The starting design is a 113-residue nanobody that sits against a largely helical surface of its target, region 4 of sigma-70 from Anaerotignum. None of these binders has been made or assayed; their structures and binding effects are all predictions.

Target sequence: MTLEELREAQKISRDIIKLLDEKDKAEAAGDLAEVERLYHDMRICNYKLRTIKAAIDRIPDLRIRTAAICRYLLDMSWRDVAQHLGQEETPDGIRAALERHIRKCGGMYDE

Starting nanobody: EVQLVESGGGVVQPGGSLRLSCVASRIISDERPAAWYRQTPGNQRDWLATILSGGSTMYADSVKGRFTVSRDNAKNTVYLQMNSLRPEDTALYYCRDVDYLYWGQGTLVTVSS

Predicted complex (target, then binder):
């Protein structure tokens, strides 16, 4: 899992919201073919998010895993994440620690 | 078919209390992290409270000490107990958990005299 994939989780979540709005409009218009197409697109978005969630669940460090869940899956700001992870955490500090961990895991292939 | 539904909103006087419920139509995993949000017209959705899989809780400063998030795994439900309500708490309230990535319709809370 890369940092770009983590950042993409929020965009995919926003895309699902837009697809739901478009589906409601298509239903109101009686356009059943468009409703089916929109459900198909939402299913693709859900598959991508499940892949990202599985990668987050494999992070062994509880603090880093919690930060990833809160920031990228629950849409909490870095300020709110930092405020609740420890007395000395700053928004920039927890973000940097998470990003370092992701880069290290992605580059720690030595077999 | 798989949904997360908010309920328990209504009209209440300042200083009053309400308990919101967030029910998942299906359990996929146990003790999933979940969160509550609220939104007023023309504004971004604000995070309020989070409950983690181990039961730890977090709160935005604006609601700390007044709101309590909890979970009843037997009922597949996450709650938001709201006490000491103020007119500025008037909003549409939403829940989310890590397996339900769609925003629902929310439940409306109105605090007015």

Residues are numbered sequentially along each chain, without an antibody numbering scheme. The binder's CDR1 rests on target I69 and L74, and its CDR2 covers target T66, C70, M76 and H84. CDR3 reaches from target S13 and L20 to L49, K53 and L73. The framework also takes part: binder Y37 hydrogen-bonds to the backbone of target L74, binder W47 lies over target M76, D80 and H84, and binder W103 meets target I17.

The first mutant, R to Y at position 96 in CDR3, is predicted to be tolerated, with no real gain. Arginine's hydrogen bond to target S13 gives way to tyrosine packing against target L74, and the binder shifts, making some contacts and breaking others. These exchanges apparently cancel, and the starting nanobody remains the working design, the best so far and the basis of each new mutant.

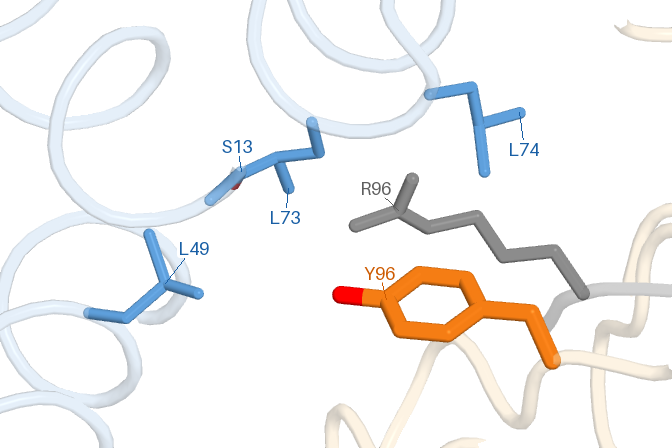
R to Y at position 96, with the old side chain gray, the new one orange, and target S13, L49, L73 and L74 blue. These views use one predicted model apiece and draw its polar contacts as dashes; the discussion ignores those that don't recur across predictions.

In CDR1, A to H at position 35 is predicted to be severely damaging. The alanine methyl group lies against target L74, whereas the histidine mutant has no reliable placement on the target. There may be too little room for a ring.

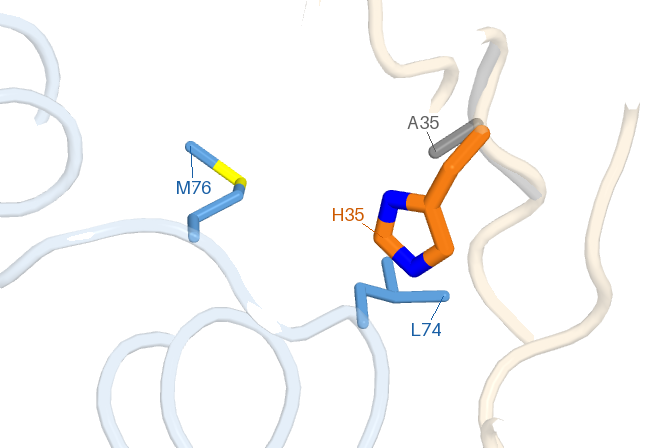
A to H at position 35, laid onto the earlier design's pose, with target L74 and M76.

Replacing R with H at position 96 is predicted to be damaging. Histidine gives up the hydrogen bond to target S13 and only grazes target L74. Elsewhere, binder R45 reaches target I17 and binder P33 leaves target I69. Unlike tyrosine, histidine seems to offer too little packing to repay the lost bond.

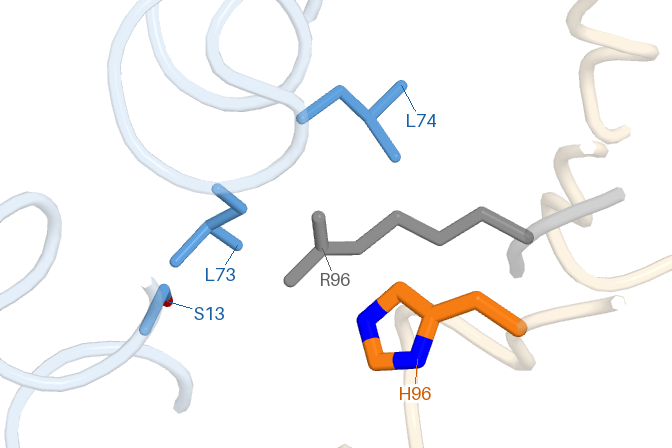
R to H at position 96, with target S13, L73 and L74.

For V to Y at position 98 in CDR3, the predicted effect is highly damaging. Valine nestles against target K53 and L73, but with tyrosine no dependable complex emerges, perhaps because the larger side chain crowds this surface.

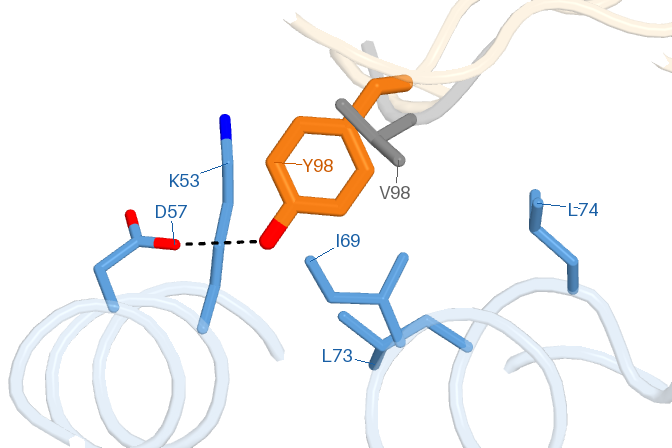
V to Y at position 98, with target K53, D57, I69, L73 and L74.

Further along CDR3, Y to R at position 102 is predicted to be damaging. Tyrosine touches target I16, L20 and N46, of which arginine keeps only L20. A long, charged side chain may be a poor match for this partly hydrophobic patch.

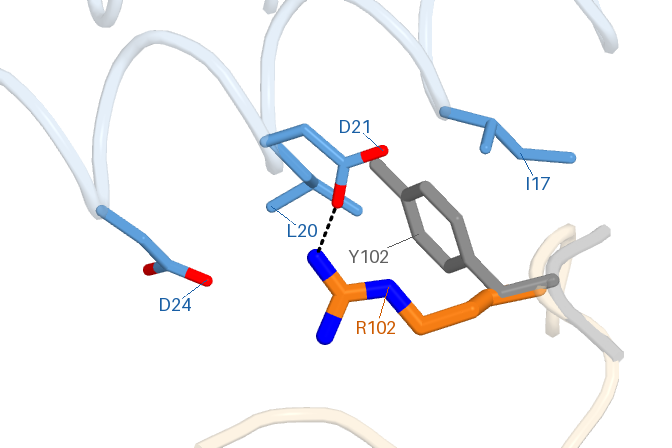
Y to R at position 102, with the old binder laid onto the new pose beside target I17, L20, D21 and D24.

The mutant with A to P at position 35 is predicted to be strongly damaging. Alanine's fit against target L74 is replaced by an uncertain binding arrangement. Proline lacks an amide hydrogen and restricts the backbone, so it may distort the strand as well as add bulk.

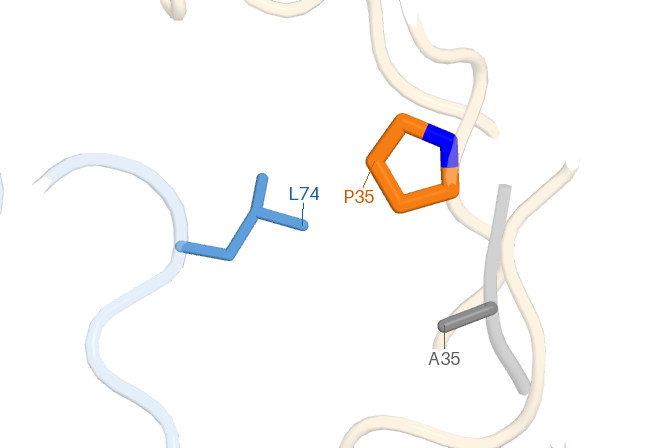
A to P at position 35, beside target L74.

In CDR2, T to I at position 50 is predicted to be very damaging. Threonine rests against target M76, and with isoleucine the binder cannot be placed with confidence. Exchanging a hydroxyl for an ethyl group may overfill the space or remove useful polarity.

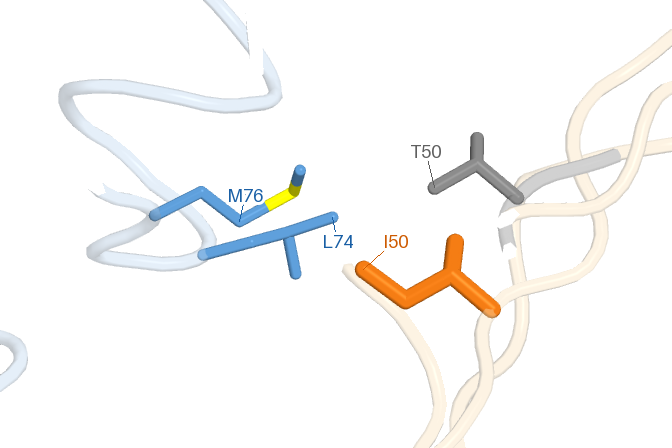
T to I at position 50, with target L74 and M76.

Changing Y to N at position 102 is predicted to be advantageous. Where tyrosine leans on target I16, L20 and N46, asparagine merely brushes target I16, M42 and N46, but binder W103 now reaches target L20. The smaller, neutral residue may let the neighbouring tryptophan settle more fully onto the helix. This mutant becomes the working design.

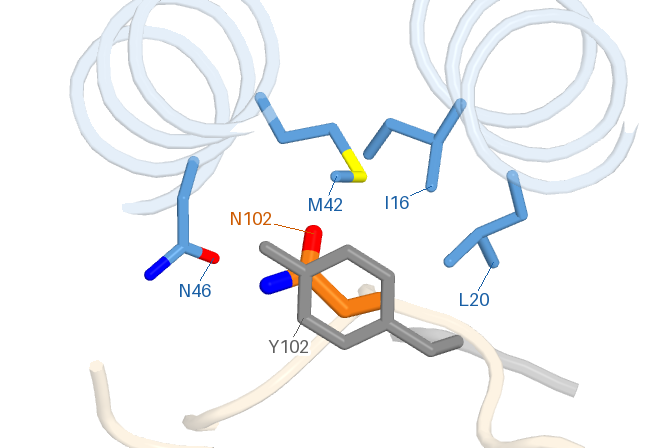
Y to N at position 102, with target I16, L20, M42 and N46.

In CDR1, P to E at position 33 is predicted to be highly advantageous. Proline touches target I69, while glutamate has no stable partner, so its own contacts do not explain the gain. CDR3 changes, however: the backbone of binder Y100 gains a hydrogen bond to target R50, and binder L101 takes over from V98 against target K53. Removing proline possibly lets the loops settle differently. E33 joins N102 in the working design.

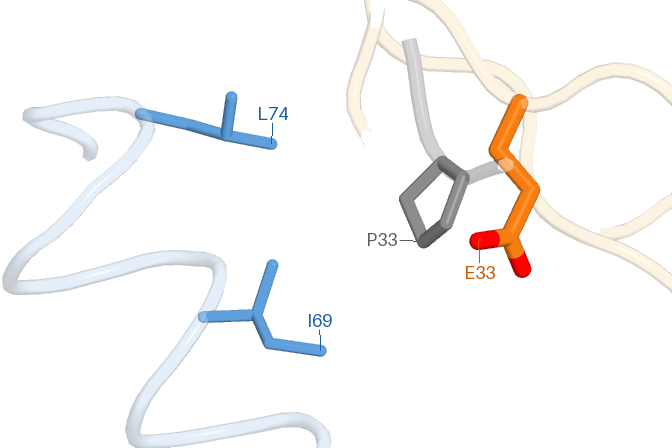
P to E at position 33, with target I69 and L74.

The replacement M to V at position 58 in CDR2 is predicted to be severely damaging. Methionine spans target C70, M76 and H84. Valine exchanges C70 for target Q83, while binder L52 gains contact with target H84. The short, branched side chain probably cannot reproduce methionine's flexible reach.

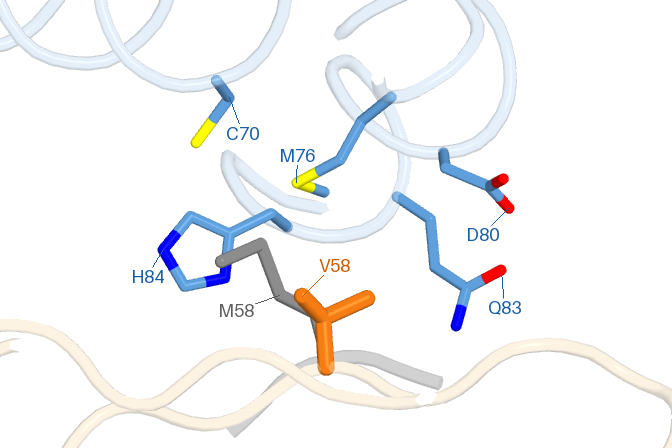
M to V at position 58, with target C70, M76, D80, Q83 and H84.

M to A at position 58 is predicted to be tolerated, making little difference. Alanine loses target C70 and M76 and keeps only H84. Binder T50 and L52 now close against that histidine, however, and binder S56 hydrogen-bonds to it, which plausibly offsets the loss. The working design retains methionine.

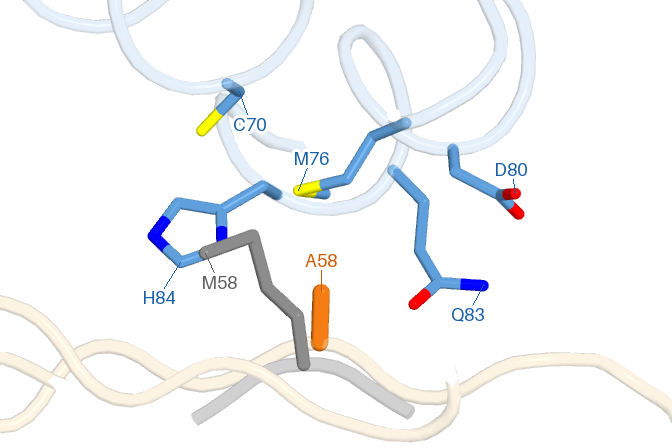
M to A at position 58, with target C70, M76, D80, Q83 and H84.

Back in CDR3, L to P at position 101 is predicted to be strongly damaging. Leucine lies against target L49, K53 and L73, whereas proline meets only target N46, and the backbone bond from binder Y100 to target R50 disappears. Binder V98 regains target K53 and binder N102 hydrogen-bonds to target N46, but these appear to be poor substitutes for the leucine's hydrophobic packing and the backbone bond.

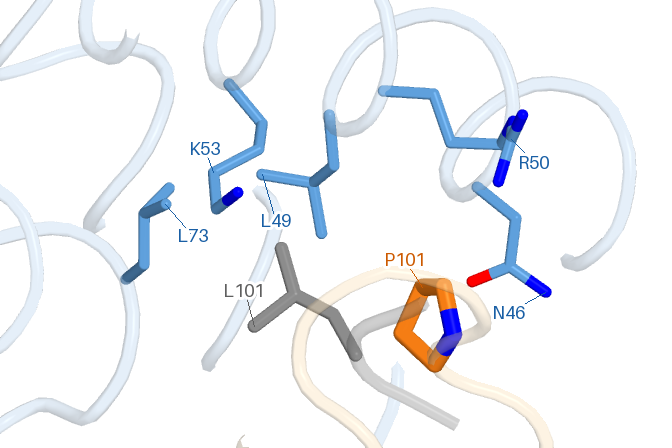
L to P at position 101, with target N46, L49, R50, K53 and L73.

With S to A at position 56 in CDR2, the prediction is a tolerated, essentially neutral change. Serine only skims target H84, and alanine makes no lasting contact, so there is probably little to lose locally. Binder L101 also slips off target K53 without evident cost. Serine stays.

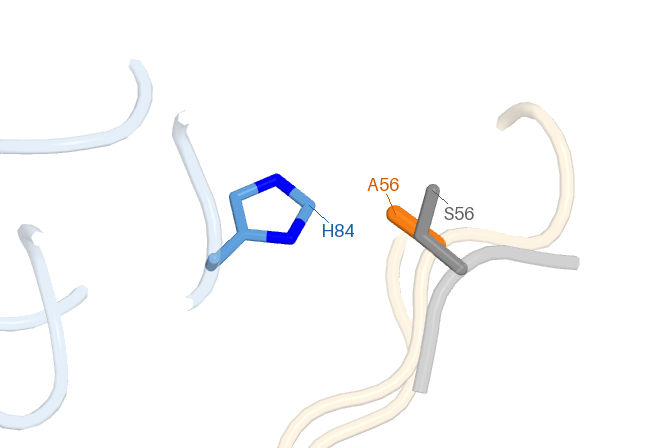
S to A at position 56, beside target H84.

Exchanging M for H at position 58 is predicted to be very damaging. The new ring touches target Q83 and H84 but gives up C70 and M76, and the backbone bond from binder Y100 to target R50 is lost. Histidine seems too rigid to imitate methionine and too large to let its neighbours close in as alanine does.

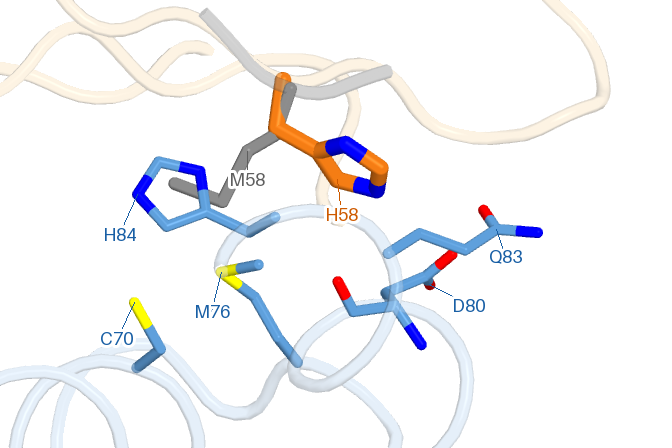
M to H at position 58, with target C70, M76, D80, Q83 and H84.

A to V at position 35 is predicted to be highly damaging. Alanine sits against target L74, and even this modest hydrophobic enlargement leaves the binder without a convincing orientation. Together with histidine and proline, valine suggests a tight size limit here.

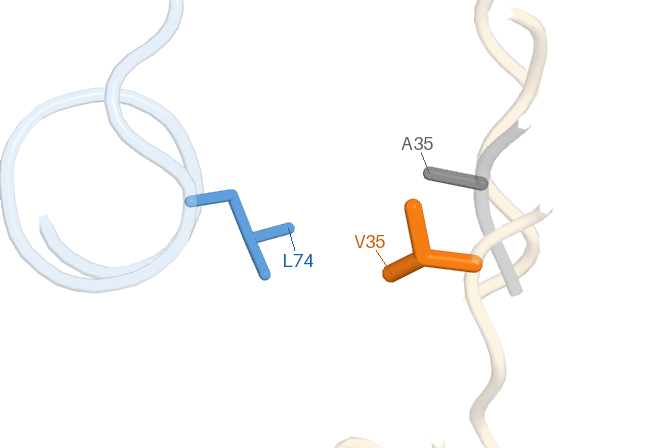
A to V at position 35, beside target L74.

The mutant with M to S at position 58 is predicted to be advantageous. Serine gives up target C70 and M76, and, as with alanine, binder T50, L52 and S56 gather around target H84. Serine both touches that histidine and hydrogen-bonds to it, and this added bond may be what turns an even trade into a gain. The working design takes up S58.

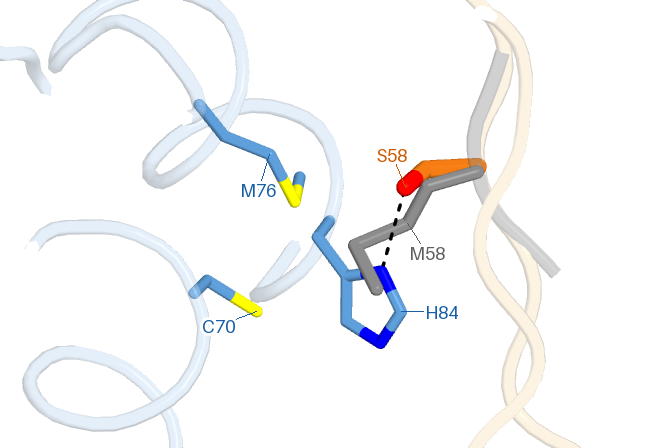
M to S at position 58, with target C70, M76 and H84.

From there, S to R at position 58 is predicted to be severely damaging. Serine's close, hydrogen-bonded fit to target H84 gives way to a complex with no trustworthy geometry. Arginine's length and charge probably disrupt the group of residues around the histidine, and serine is kept.

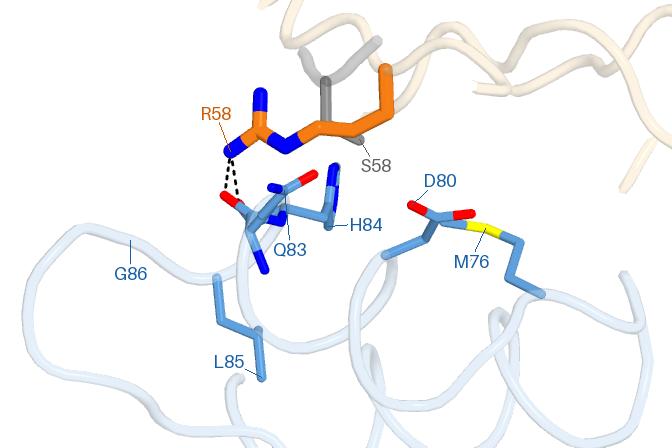
S to R at position 58, with target M76, D80, Q83, H84, L85 and G86.

The best design overall combines P to E at position 33, M to S at position 58 and Y to N at position 102. It is predicted to be far better than the starting nanobody, and its interface is modelled with confidence.

Final nanobody: EVQLVESGGGVVQPGGSLRLSCVASRIISDEREAAWYRQTPGNQRDWLATILSGGSTSYADSVKGRFTVSRDNAKNTVYLQMNSLRPEDTALYYCRDVDYLNWGQGTLVTVSS

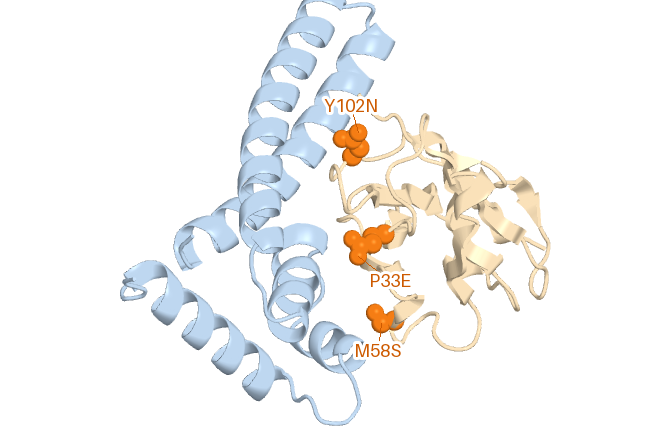
The whole final complex, with the target pale blue, the binder pale orange and the side chains that differ from the start as orange spheres.

Against this target, the predictions favor a binder that surrounds target H84 with compact CDR2 side chains: serines at 56 and 58 for hydrogen bonds, with T50 and L52 for packing. At target L74 they favor a small alanine at binder position 35, accompanied by V98 and the hydrogen bond from Y37. In CDR3, leucine at 101 supplies hydrophobic contact with target L49, K53 and L73, while the Y100 backbone and the small, polar N102 hydrogen-bond to target R50 in the final model. Binder R96 bonds to target S13, although tyrosine serves about as well, and glutamate is preferred to proline at 33 despite lacking a steady contact. Framework W47 and W103 cover target M76 and I17, respectively, but no mutant probes them.

The predictions disfavor enlarging binder positions 35, 50 and 98, putting proline at 35 or 101, histidine at 96 or arginine at 102, and placing valine, histidine or arginine at 58, where a small side chain able to hydrogen-bond fares best.